# Designing a nanobody against a RelE/ParE family toxin

Our target was a type II toxin-antitoxin system RelE/ParE family toxin from Haloferacales, possibly a single domain of it.

Target sequence: MSVARLKETLESLSKTVFEKQFRLDYQDLEDKVQEAVAEAIEELATEYLTEPWNHPQVKYIPDQGEIWRLKIGNQGKDIDHRIFFDINDEGLVFLTVEHRDHAYQS

Starting nanobody, numbered sequentially along the chain: QVQLQESGGGLVQPGGSLRLSCAASGTDLDLFFMGWYRQAPGKERELVASIIGGSHTSYAESVEGRFTISRDNVKNTLYLQMNSLKPEDTAMYYCRDFNGNSWGQGTQVTVSS

Every structure and outcome here came from a model's prediction, and none from an experiment.

## 1. I52L

The thing to know about I52L is that it weakened the predicted interaction with the target. In the binder's CDR2, I52 had rested against A38 and I41 on a target helix. Leucine only moves a branch along the side chain, yet the model could no longer place the binder reliably, so we had no new contacts to explain the loss. The starting design remained our template, the best design so far.

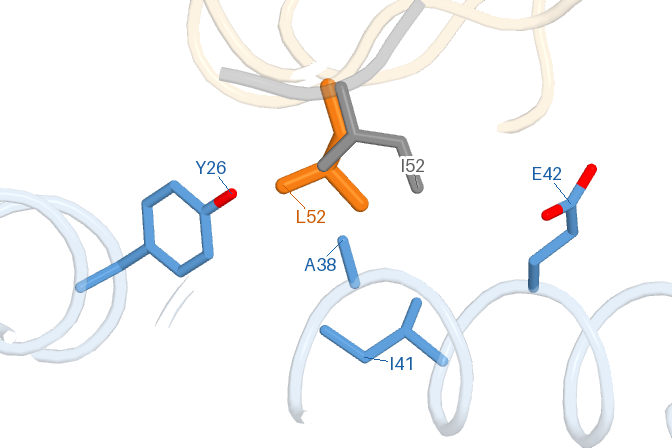
I52L beside target Y26, A38, I41 and E42, with the old side chain gray, the new one orange and the target's residues blue. Here and below, any dashes link polar atoms that lie close in one sampled model; only those that persist from model to model count as bonds in the text.

## 2. S58R

Predicted affinity for the target increased following S58R, also in CDR2. The serine had hydrogen-bonded to the target's E42. Arginine formed a salt bridge with that glutamate and lay against its neighbor E39, so a long, positive side chain seemed to suit this acidic stretch of helix. Nearby, binder I52 picked up target Y26, and binder H56 traded target A38 for Q34. This design became the template.

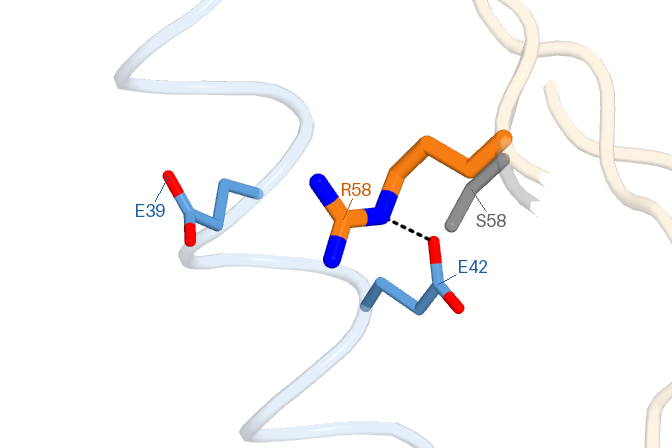
S58R with target E39 and E42.

## 3. F32L, I52Y and G53L

Together, F32L, I52Y and G53L greatly weakened predicted binding. In the template, F32 of CDR1 had nestled among the target's F18, F22, R23, Y26 and I41, with binder I52 and G53 also near Y26. The variant had no trustworthy placement. Removing an aromatic ring while adding bulk nearby may have spoiled the fit, but we could not single out one substitution.

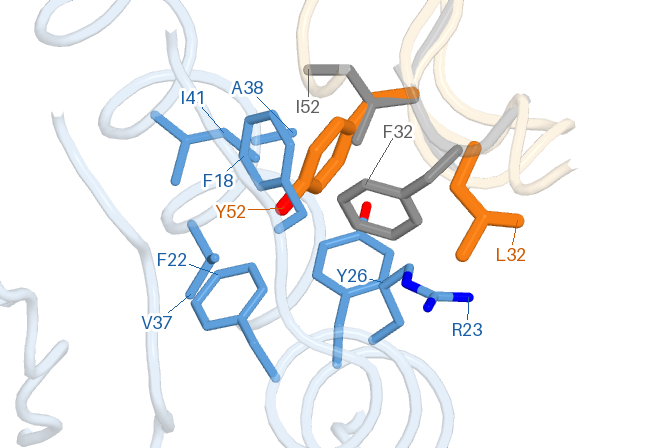
I52Y and F32L, laid onto the earlier design's pose, with target F18, F22, R23, Y26, A38 and I41.

## 4. R96F

Following R96F, the binder was expected to hold the target far less tightly. This CDR3 arginine had only grazed the target's A45, yet with phenylalanine the complex became uncertain. So faint a contact did not explain the loss; perhaps the arginine helped shape its own loop.

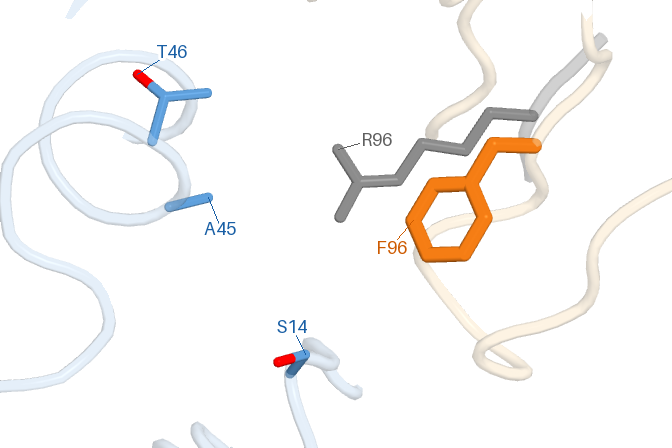
R96F near target S14, A45 and T46.

## 5. F33H, I52F and F98L

What mattered about F33H, I52F and F98L was that together they severely weakened the modelled interaction. Binder F33, in CDR1, had leaned on target F18, I41 and E42, while F98, in CDR3, had touched target T46 and hydrogen-bonded through its backbone to T16. No dependable binding mode emerged. Giving up both phenylalanines plausibly cost hydrophobic contact, although the substitution at 52 could not be separated from them.

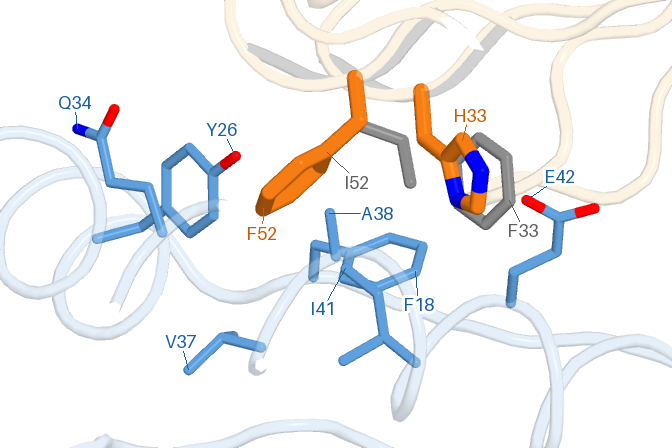
I52F and F33H, laid onto the earlier design's pose, with target F18, Y26, A38, I41 and E42.

## 6. S55G, R58S and G100T

Against the template, computed affinity fell sharply after S55G, R58S and G100T. Binder position 55 made no lasting contact either way. Serine at 58 reduced the salt bridge with target E42 to a hydrogen bond, and threonine at 100 lacked the glycine's backbone bond to target T16. CDR3 gained other hydrogen bonds while CDR1 lost some packing. Undoing the helpful arginine probably contributed, but its share was unknown.

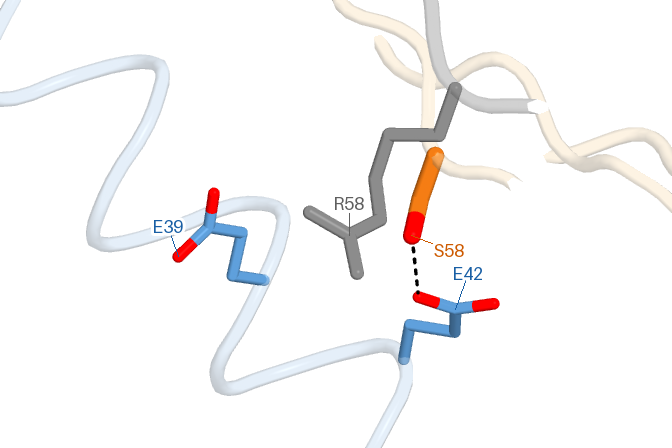
R58S with target E39 and E42.

## 7. I52L, H56Q and N99G

The combination of I52L, H56Q and N99G strengthened predicted binding. Binder L52 kept the isoleucine's contacts, reached target F18 and made a backbone hydrogen bond to Y26. Q56 preserved the histidine's hydrogen bond to target Q34 and added contact with A38.

In CDR3, G99 gave up the asparagine's hold on target F18, but binder F98 now paired backbone to backbone with T16 on the target's strand, and N101 bonded to the backbone of target L13. Glycine may have let the loop settle differently. I52L alone had scored poorly in the starting design, so either its surroundings mattered or its companions outweighed it. All three substitutions entered the template.

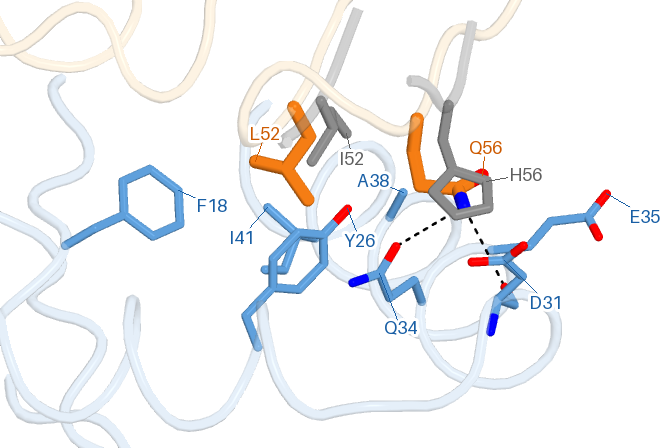
H56Q and I52L with target F18, Y26, Q34, E35, A38 and I41.

## 8. R58I

With R58I, the binder was predicted to grip the target much more weakly. Isoleucine still touched the target's A38, E39 and E42, but the salt bridge was gone, as was the hydrogen bond from binder S50 to E42. Covering a carboxylate while removing its polar partners is usually costly, which suggested that the arginine's charged tip mattered more than its bulk.

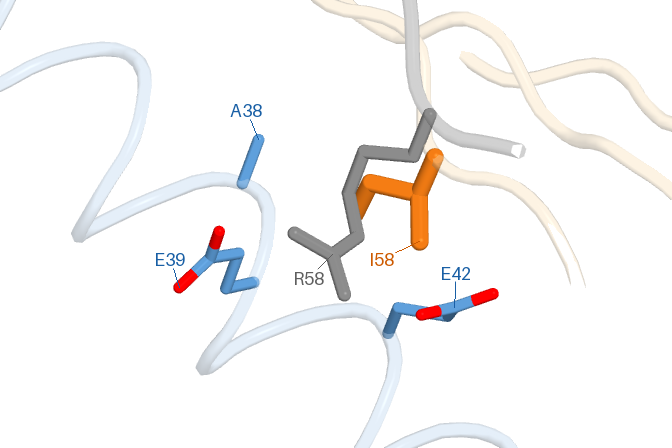
R58I with target A38, E39 and E42.

## 9. G99R

The point about G99R is that it drastically weakened the predicted interaction. The binder's glycine had skimmed target K15, T16 and V17, and with arginine the model found no convincing arrangement. Asparagine had been accommodated here earlier, so glycine was not the only option. Arginine may have been too long, or unwelcome near the positive K15.

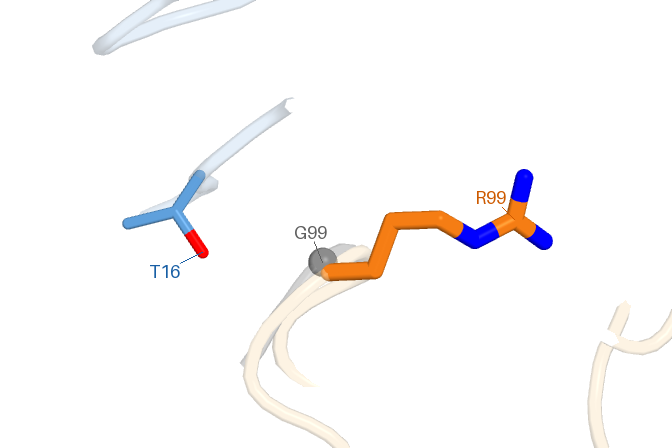
G99R beside target T16.

## 10. F98Q

Modelled affinity dropped steeply from the template's following F98Q. Binder F98 had been hydrogen-bonded backbone to backbone with target T16, something glutamine could in principle do too. Even so, the binder's position became unreliable. The ring may have supported the loop in a way the contacts did not reveal.

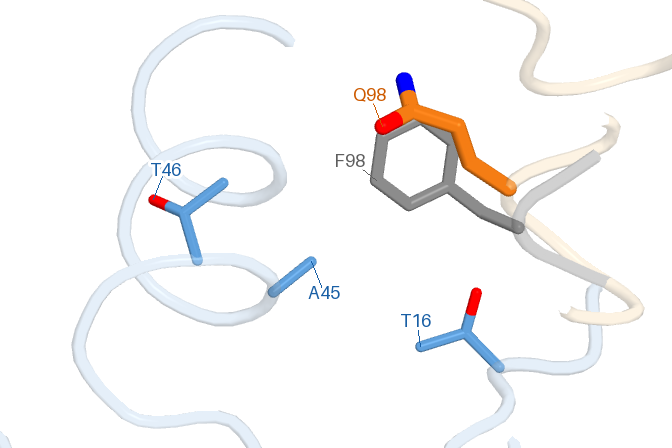
F98Q near target T16, A45 and T46.

## 11. G53S

G53S weakened predicted binding to the target. Serine pressed against the target's Y26, which the glycine had only brushed, but neighboring binder L52 lost its backbone bond to Y26 and its contact with F18. Even a small side chain apparently nudged CDR2 out of place.

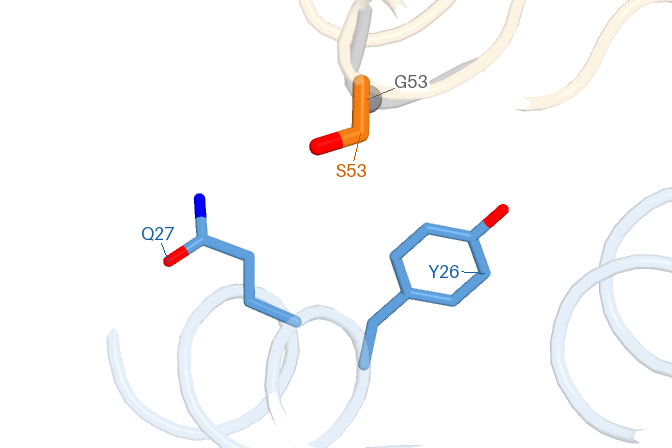
G53S with target Y26 and Q27.

## 12. S55F

After S55F, the binder was expected to bind far less tightly. The CDR2 serine had sat lightly by target Y26 and Q34. Phenylalanine settled against Q34, while binder L52 lost its backbone bond to Y26 and binder Q56 lost touch with target A38. The ring seemed to win its own contact at its neighbors' expense.

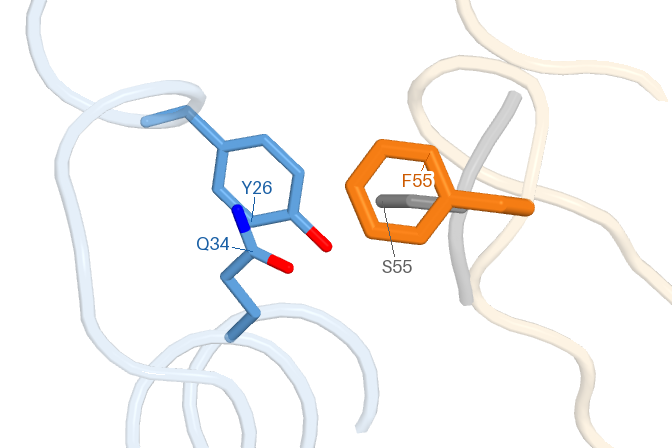
S55F with target Y26 and Q34.

## 13. F98W

The thing to know about F98W is that it left the predicted interaction about where it was. Tryptophan kept the backbone pairing with target T16, lay against T16 and T46, and hydrogen-bonded to the backbone of A45. Set beside the glutamine result, this suggested that the position favored an aromatic ring, though the extra contacts brought no clear gain. The template kept F98.

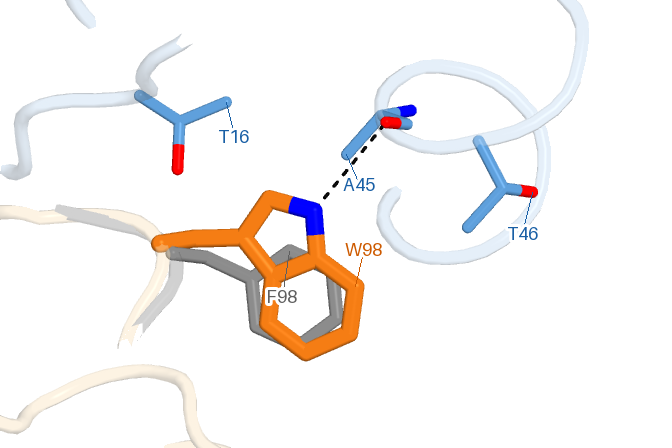
F98W with target T16, A45 and T46.

## 14. L52F

Computed affinity was roughly maintained following L52F. Phenylalanine touched the same target residues as leucine, F18, Y26, A38 and I41, and also reached F22. However, the backbone bond to Y26 disappeared, and binder F33 lost contact with target I41. Gains and losses may have cancelled in this hydrophobic patch, and we stayed with L52.

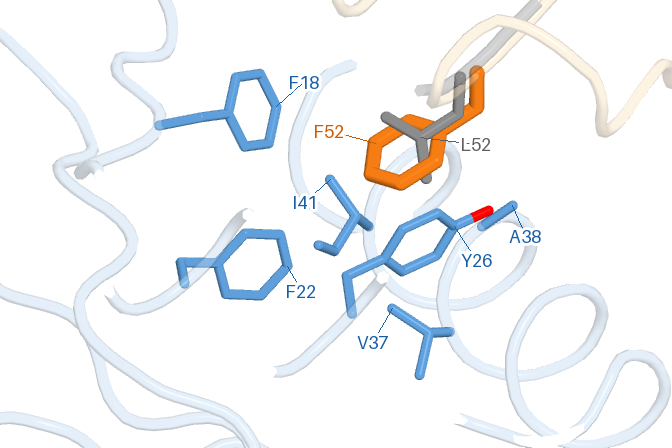
L52F among target F18, F22, Y26, A38 and I41.

## 15. G53Y

G53Y greatly weakened modelled binding. The tyrosine lay against the target's Q27 and hydrogen-bonded to it, but binder L52 lost its contact with target F18 and its backbone bond to Y26, just as with serine. The larger side chain carried the larger penalty, consistent with a turn that needed glycine's small size or backbone freedom.

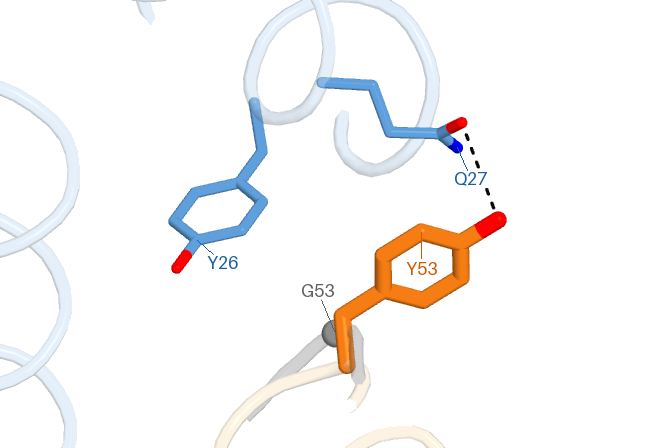
G53Y with target Y26 and Q27.

## 16. L52I

Following L52I, the binder was predicted to hold the target about as tightly as the template did. Isoleucine retained only target A38 and I41, giving up F18 and Y26, including the backbone bond. This was a useful check on our reasoning: leucine alone was unlikely to explain the gain in design 7, and losing these contacts could not fully explain the penalties at binder positions 53 and 55. L52 stayed.

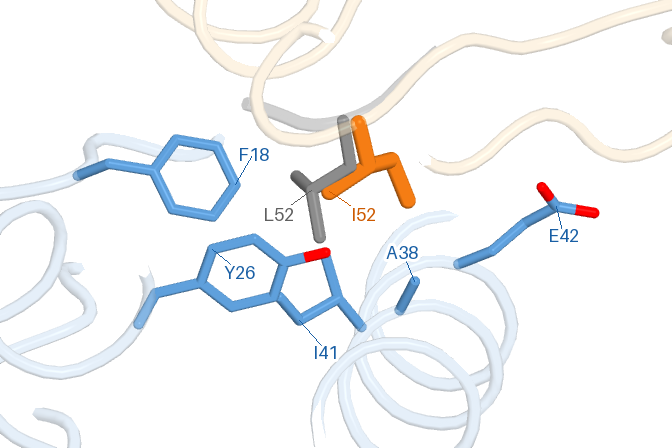
L52I with target F18, Y26, A38, I41 and E42.

## 17. F33Q, G53S and R58L

What stood out about F33Q, G53S and R58L was that together they badly weakened the predicted interaction. The model could not settle on a placement. The binder had lost the ring that met target F18 and I41, the glycine beside Y26 and the charge that paired with E42. G53S and another hydrophobic residue at 58 had each been unfavorable alone, so we could not isolate the cost of F33Q.

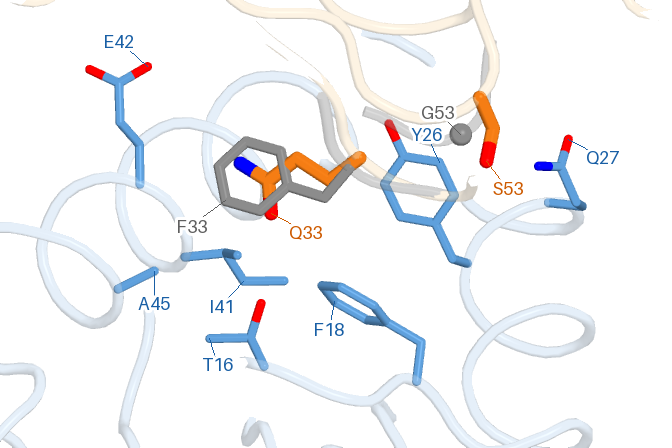
F33Q and G53S, laid onto the earlier design's pose, with target F18, Y26, Q27, I41 and E42.

## 18. G100A

Relative to the template, predicted affinity increased following G100A. Both glycine and alanine made only glancing contact with the target's K15, so the contacts did not account for the gain. A methyl group may have steadied CDR3 while adding little bulk; the larger threonine had been tried only alongside other substitutions. We carried the alanine forward.

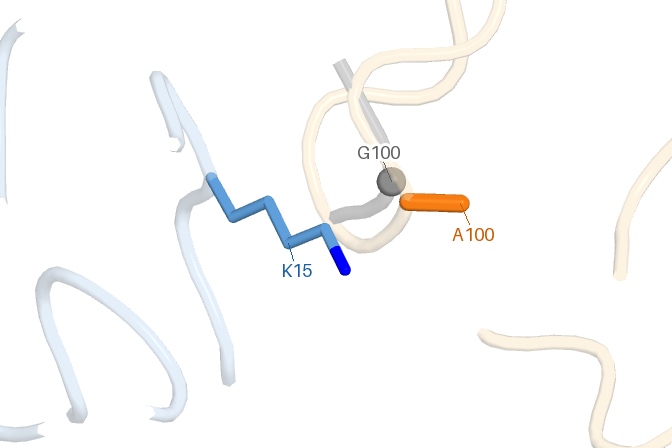
G100A beside target K15.

## What this target wanted from a binder

Design 18 was the best overall, carrying I52L, H56Q, S58R, N99G and G100A. It was predicted to bind far better than the starting nanobody, with a confidently modelled interface.

Final sequence: QVQLQESGGGLVQPGGSLRLSCAASGTDLDLFFMGWYRQAPGKERELVASILGGSQTRYAESVEGRFTISRDNVKNTLYLQMNSLKPEDTAMYYCRDFGANSWGQGTQVTVSS

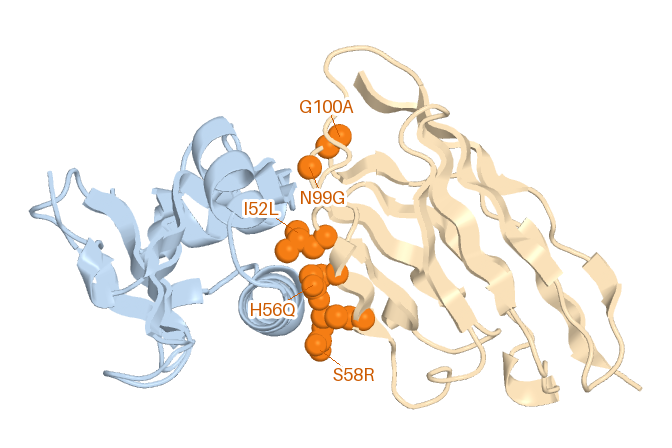
The whole final complex, with the target pale blue, the binder pale orange and the side chains that differ from the start as orange spheres.

The predictions favored hydrophobic cover for the target's F18, F22, Y26, A38 and I41. Binder F32 and F33 supplied aromatic rings, although neither was tested alone. Position 52 completed the patch, accepting leucine, isoleucine or phenylalanine in the later template.

Around that patch, they favored polar partners. The best-supported was binder R58, salt-bridged to target E42 with a hydrogen bond from S50 alongside. Binder D30 paired with target R23, and binder S55 and Q56 hydrogen-bonded to target Q34.

Along the target's strand, they favored a CDR3 that could pair its backbone with T16, as F98 and G99 did in the final model. That meant an aromatic residue at 98, small residues at 99 and 100, and R96 and N101 bonding to the backbone of target S14 and L13.

Finally, the predictions argued against replacing the binder's G53, and against a bulky ring at 55 or 96, a hydrophobic residue at 58, glutamine at 98 or arginine at 99. Several of these gained a contact and still fared worse, so each new contact had to be weighed against what its neighbors lost.